# Shaping a minibinder for CbpM

The surface this binder covers on the bacterial chaperone modulatory protein CbpM is mostly helical, with a short loop near one end. It mixes leucines, valines and other nonpolar residues with glutamines and charged side chains. All structures and binding effects described here come from computation, not measurement.

Target sequence: MVHRYFRLEEVLRDLEVDREFVRVLEVEEIIHPKLSSEGETVLSAEDVERVRLARVLMRELEVNLPGVEVVLHLREELLSLQRQFGEILEQLVQELRKELSRR

Starting binder, 79 residues: MSLSPEKEEKLKKFLKLIADFLEAHKAVVEAYKELVFGEGGFFSGGFDTSEELAKFEAKLDKNKKTLEELKEAFKELIQ

Folding the sequences together gives this model.
């Protein structure tokens, strides 16, 4: 699967953050912007979500930068566990449907 | 429902591990809330969050272990 990328200008507009905010997150290695084939700065969907949450954590909740990285990482670990559990349940449903079809 | 004794035992184990996973996951979520919003957490301006971070990491590790056990039990069930 190809990951979707978003142009930096769109992210700045949509999330109402400035370039300096994004640059701070990049310097602290909270996000990792890339260059498109056309030379534009782009962010992965995962990094856009990190920018969005970092904005809330820092501006509204006064979390410092080291705390932002920890909170984001731990949230992502929680979501990964939930996704893996959901995949098991989906497989279970598929197995149950197969069994009921045989009856 | 006509399950063999072996299949029934595997199903009971699987269902118990679902409960264990969910209980461990609830503990992780509560520890996360304390880390972010609690008295020694990020929102309270705590200078040292190491205790709450350690509590969270311990519960996260346990939750990962229950997930791995659940994965193994599921594989045994559907063989």
């Amino acid at each position: 699967m190809v990951h979707r990328y978003f142009r930096l200008e769109e992210v700045l507009r949509d999330l109402e953050v400035d370039r300096e905010f994004v640059r701070v997150l990049e310097v602290e290695e909270i996000i990792h912007p890339k260059l498109s084939s056309e030379g534009e700065t782009v962010l992965s969907a995962e990094d856009v979500e990190r920018v969005r949450l970092a904005r809330v954590l820092m501006r509204e909740l006064e979390v410092n930068l080291p705390g932002v990285e920890v909170v984001l990482h731990l949230r992502e670990e929680l979501l990964s566990l939930q996704r893996q559990f959901g995949e098991i349940l989906e497989q279970l449903v598929q197995e149950l449907r197969k069994e009921l079809s045989r009856r | 429902m006509s399950l063999s004794p072996e299949k029934e035992e595997k199903l009971k184990k699987f269902l118990k591990l679902i409960a264990d996973f969910l209980e461990a996951h609830k503990a992780v979520v509560e520890a996360y809330k304390e880390l972010v919003f609690g008295e020694g957490g990020f929102f309270s301006g705590g200078f040292d969050t190491s205790e709450e971070l350690a509590k969270f990491e311990a519960k996260l590790d346990k939750n990962k272990k229950t997930l791995e056990e659940l994965k193994e039990a599921f594989k045994e069930l559907i063989q």

The binder has two helices joined by a loop, and it starts without a reliable modelled position on CbpM. Every mutation is in the binder, and each trial is compared with the working design, the best one so far.

## The binder's helices and connecting loop

Trial 1. What does Y32→M + L60→I + L70→F do?

Result: Predicted affinity is lower. Helix 1 loses an aromatic ring, while helix 2 gains a ring and a beta-branched side chain. Neither version docks reliably, so contacts cannot explain the drop, and the starting sequence stays.

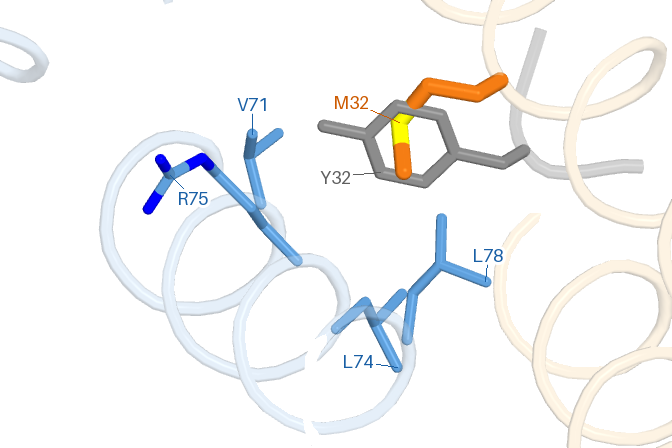
Y32→M beside target V71, L74, R75 and L78, with the old side chain gray, the new one orange and target residues blue. Throughout, dashed lines are the polar contacts of just the one model drawn; a bond that most other predictions lack is treated as absent in the text.

Trial 2. How does H25→L + F42→L + L67→N fare?

Result: This set lowers predicted affinity and is dropped. It makes helix 1 greasier, removes a ring from the loop and puts an amide in helix 2. The binder's placement remains uncertain.

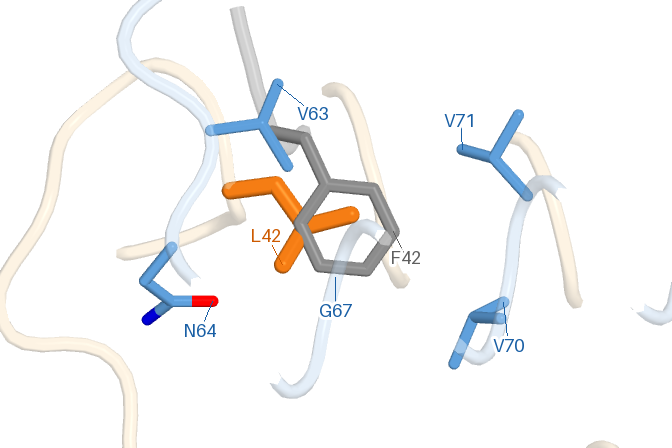
F42→L with target V63, N64, G67, V70 and V71.

Trial 3. What follows from F21→H?

Result: Predicted affinity is lower, so F21 stays. This helix 1 position may prefer a nonpolar ring to a polar imidazole, although there are no dependable contacts to confirm it.

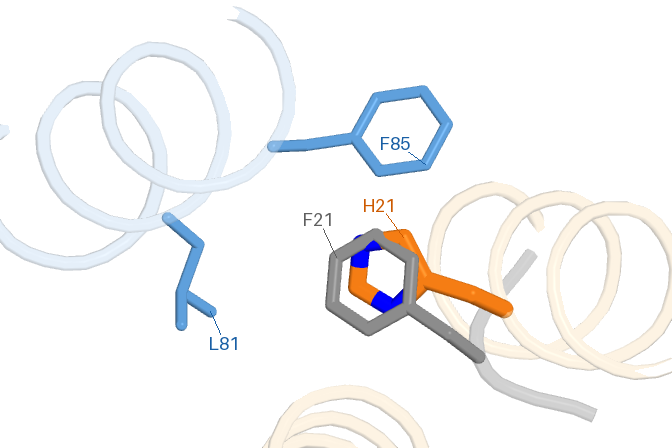
F21→H with target L81 and F85.

Trial 4. What is the effect of H25→Q + L67→A + K71→Q?

Result: The variant has lower predicted affinity and is set aside. Helix 1 trades a ring for an amide, and helix 2 loses nonpolar bulk and a positive charge. Without a settled binding position, the cause is unclear.

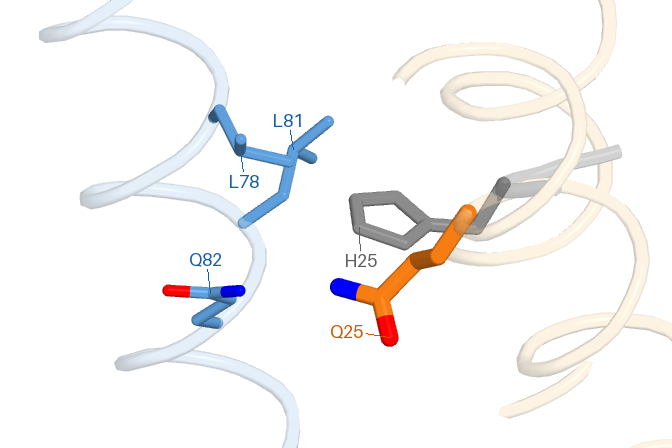
H25→Q with target L78, L81 and Q82.

Trial 5. How does the design respond to I18→L + L53→F + L67→W?

Result: Predicted affinity comes out lower, and none of these is kept. A differently branched side chain in helix 1 and added aromatic bulk in helix 2 still yield no trustworthy interface to interpret.

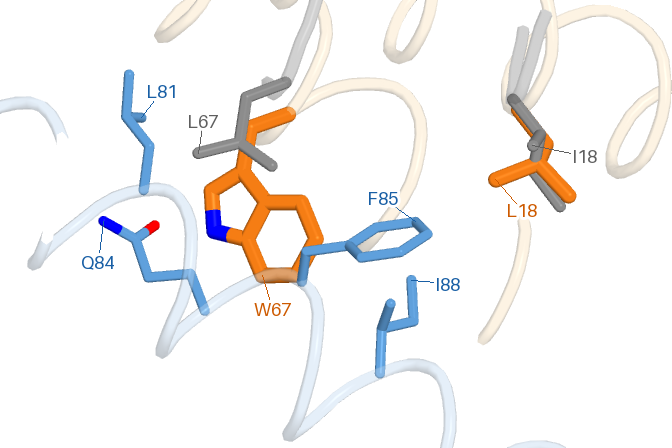
L67→W and I18→L with target L81, Q84, F85 and I88.

Trial 6. What does H25→Q do alone?

Result: It lowers predicted affinity, leaving the starting sequence as the working design. Glutamine can hydrogen-bond much as histidine does, so the ring itself may matter, but the docking is too uncertain to say.

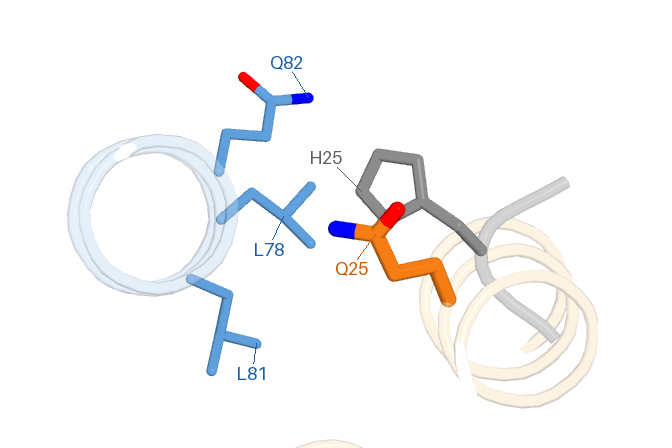
H25→Q beside target L78, L81 and Q82.

## The target's helical face

Trial 7. What happens with I18→T?

Result: Predicted affinity is far higher, and T18 enters the working design. The binder now takes a well-defined position, with T18 in helix 1 resting against target F85. Threonine keeps isoleucine's beta branch but is smaller and more polar, which may fit better beside that ring. This contact alone does not explain so large a gain.

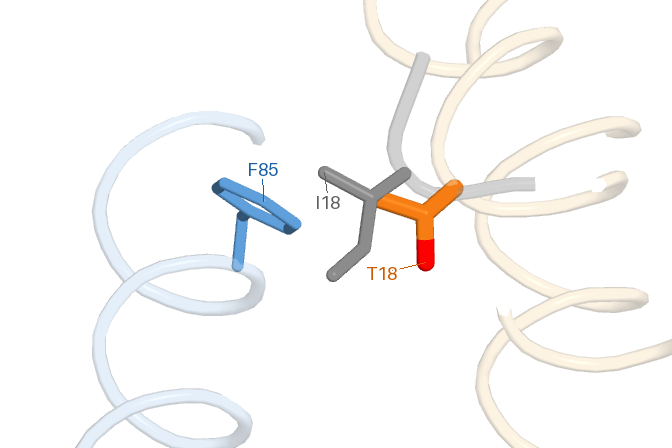
I18→T with target F85.

Trial 8. What comes of K7→E + F56→Y?

Result: The pair gives higher predicted affinity, and both mutations carry forward. Position 7 in helix 1 has no lasting target contact with either charge. In helix 2, Y56 lies against target L74 as F56 does, and adds a hydrogen bond to that residue's backbone. Gaining a polar anchor while keeping the ring is a plausible benefit, though neither mutation is tested alone.

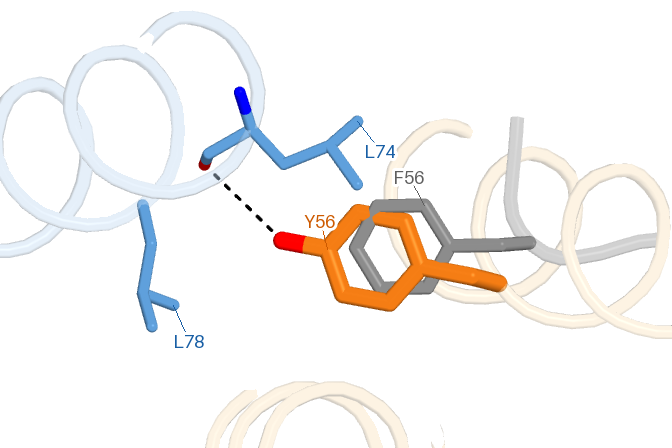
F56→Y with target L74 and L78.

Trial 9. How does T18→S + D20→N + Y32→S compare?

Result: Predicted affinity is lower, so these helix 1 mutations are discarded. Y32 covers target L74, R75 and L78, whereas S32 holds no steady contact. S18, lacking threonine's methyl group, loses target F85, and position 20 engages the target in neither version. Binder V36 and F37 also lose their hold on target V71 and L61, respectively. Reduced packing probably contributes, but the blame cannot be divided.

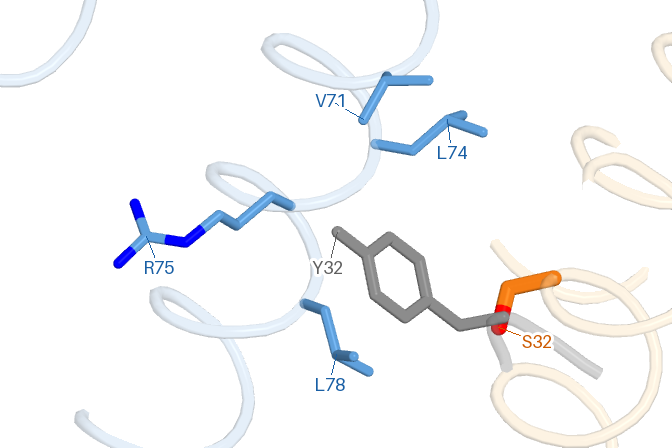
Y32→S with target V71, L74, R75 and L78.

Trial 10. What does V28→A + S44→G do?

Result: Predicted affinity is about the same, and the working design stands. In helix 1, V28 sits against target L78, which the smaller alanine only grazes. Loop position 44 has no steady contact before or after. Binder Y56 gains contact with target L78, perhaps making up for the trimmed side chain.

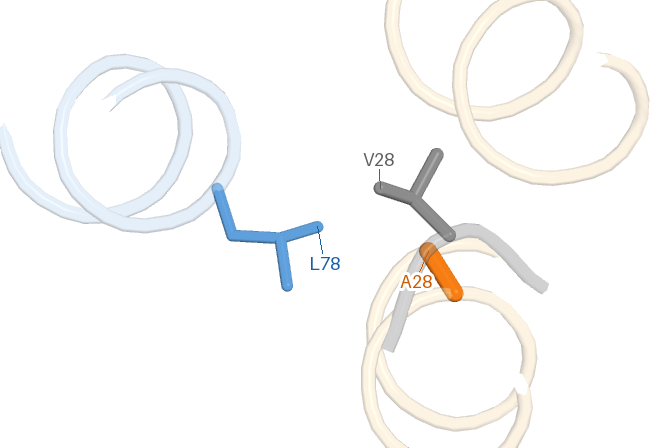
V28→A with target L78.

## The two ends of the site

Trial 11. What is the effect of Y32→S + F43→N + K65→Q?

Result: Lower predicted affinity rules this set out. S32 again gives up target L74, R75 and L78. In the loop, F43 nestles against target V63 and V71, while N43 merely brushes target L61, E62 and V63. Position 65 in helix 2 makes no lasting contact either way. Binder F14, V36 and F37 also lose target L92, V71 and L61, respectively, suggesting that the combination loosens nonpolar packing at both ends of the site.

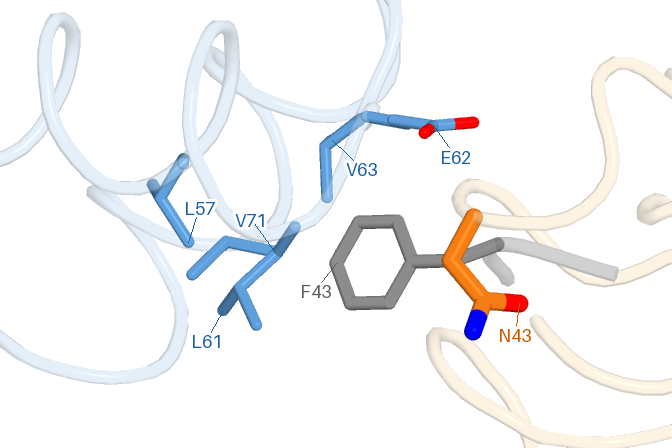
F43→N with target L57, L61, E62, V63 and V71.

Trial 12. How does F21→W + F43→K + L70→E fare?

Result: Predicted affinity is far lower, the binder no longer docks reliably, and the set is dropped. In the working design, F21 meets target F85, F43 meets target V63 and V71, and L70 in helix 2 meets target F85 and I88. Burying charges against such nonpolar partners is likely costly, and tryptophan may crowd its neighbours, but these effects are not separated.

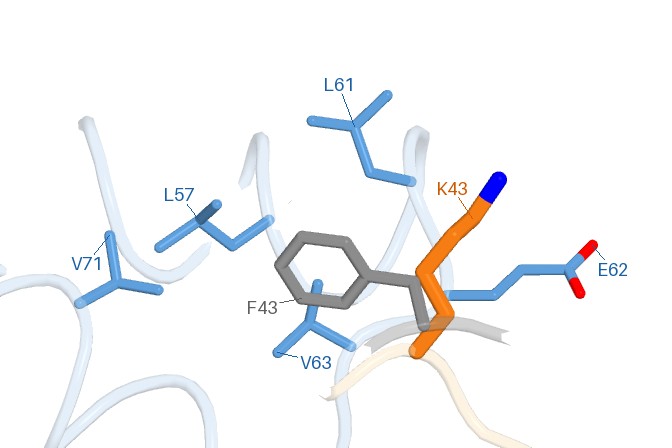
F43→K with target L57, L61, E62, V63 and V71.

Trial 13. What happens with L70→K + F74→Y?

Result: This helix 2 pair makes predicted affinity much lower and is not kept. Binder L70 and F74 together cover target F85, I88, Q91 and L92, whereas the variant has no dependable placement. A charge and a hydroxyl may suit this largely greasy patch poorly. Both charges tried at position 70 accompany large losses, though each comes with other mutations.

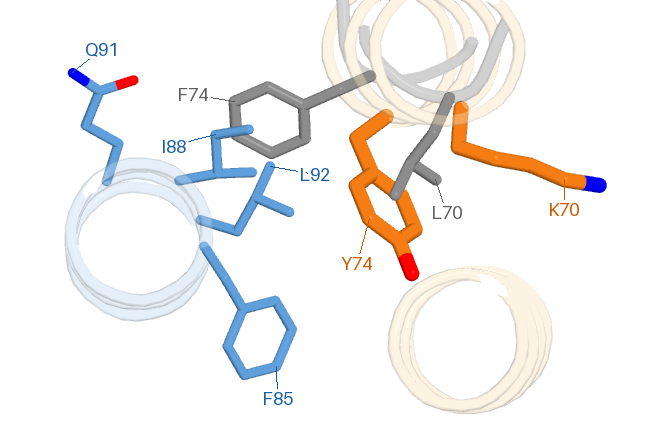
F74→Y and L70→K with target F85, I88, Q91 and L92.

## From the target's glutamines to its loop

Trial 14. What follows from H25→R?

Result: Predicted affinity is far lower, so H25 remains. This helix 1 histidine lies against target L78 and Q82 and hydrogen-bonds to Q82. With the long, charged arginine, the binder's position becomes uncertain. A compact ring that both packs and hydrogen-bonds seems preferred, consistent with the earlier losses for glutamine alone and leucine in combination.

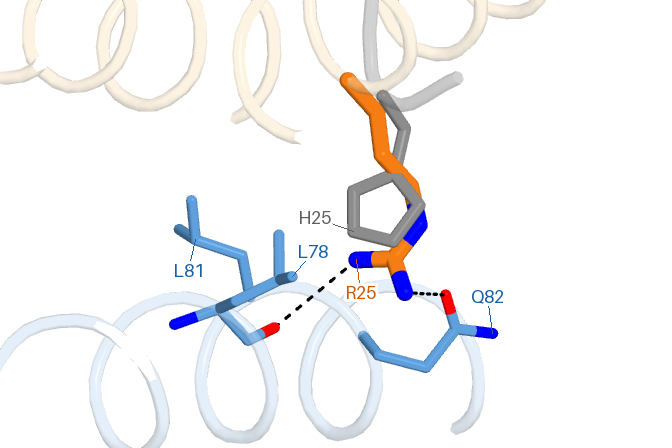
H25→R with target L78, L81 and Q82.

Trial 15. How does the design respond to F21→Y + K71→G?

Result: Its predicted affinity is lower, and neither mutation is retained. Y21 keeps target F85 and adds a hydrogen bond to the backbone of target L81. In helix 2, K71 touches and hydrogen-bonds to target Q84, while G71 only skims target I88.

Elsewhere, binder L35, L60 and L67 gain packing with target L74, L81 and F85, respectively, but binder F37 loses target L61 and binder K64 loses its salt bridge to target E77. These losses, along with glycine's tendency to destabilize helices, may outweigh the gains.

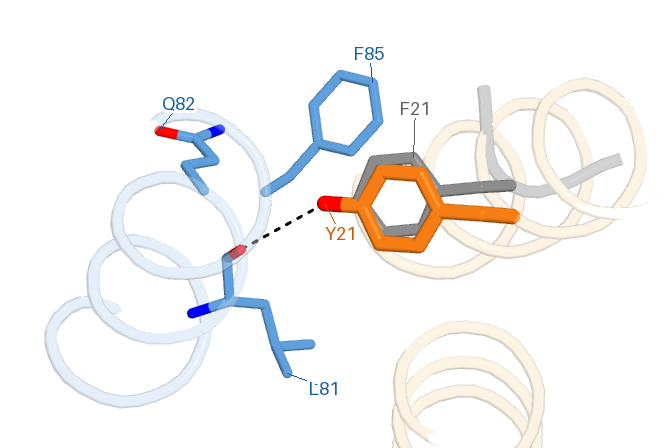
F21→Y with target L81, Q82 and F85.

Trial 16. What comes of L35→V + E39→L + L60→H?

Result: Predicted affinity is higher, and all three mutations join the working design. In helix 1, E39 has no steady partner, but L39 settles onto target V63, G67 and V70. A leucine plausibly suits this spot, where a glycine leaves room among valines. V35 fits against target L74, which L35 hardly reaches. In helix 2, H60 keeps the contact with target E77 and adds target L81.

Binder G41 also gains a backbone-to-backbone hydrogen bond with target L61, and Y56 gains a hydrogen bond to target E77. In exchange, binder F43 loses target V63, and the salt bridge from binder K64 to target E77 disappears. The gain belongs to the set as a whole.

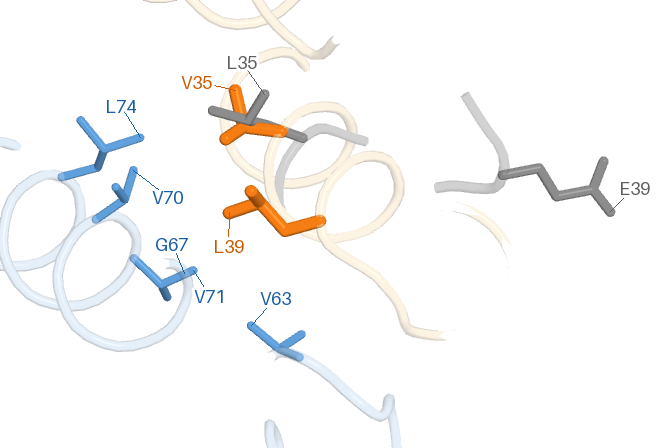
E39→L and L35→V with target V63, G67, V70, V71 and L74, with the old binder overlaid on the new pose.

## The whole interface

The best design overall comes from trial 16 and carries K7→E + I18→T + L35→V + E39→L + F56→Y + L60→H. Its predicted affinity is far higher than that of the starting binder, and its interface is modelled with confidence.

Final sequence: MSLSPEEEEKLKKFLKLTADFLEAHKAVVEAYKEVVFGLGGFFSGGFDTSEELAKYEAKHDKNKKTLEELKEAFKELIQ

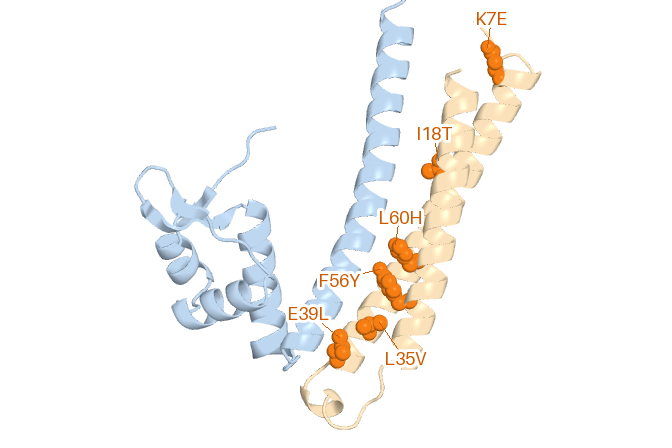
The final complex, with the target pale blue, the binder pale orange and side chains that differ from the start as orange spheres.

The predictions favor continuous nonpolar cover along CbpM's helical face. Near the target's loop, binder V28, Y32, V35, V36 and L39 cover the strip formed by target V63, G67, V70, V71, L74 and L78. Farther along, binder F14, F21, L22, L67, L70 and F74 cover target L81, F85, I88 and L92. Beside target F85, a small branched threonine is favored at binder position 18, the only gain traced to a single mutation.

Polar groups are favored where they have a partner. Binder H25 bonds to target Q82, binder K71 to target Q84, and binder Y56 to target E77 and the backbone of target L74. The backbone of binder G41 ties the loop to target L61.

The predictions argue against replacing H25 or putting histidine at position 21. With less certainty, because those mutations come in groups, they also disfavor serine at 18 or 32, polar or charged side chains at 43, charges at 70 and glycine at 71. An added hydrogen bond is no guarantee of higher predicted affinity when other contacts are given up alongside it.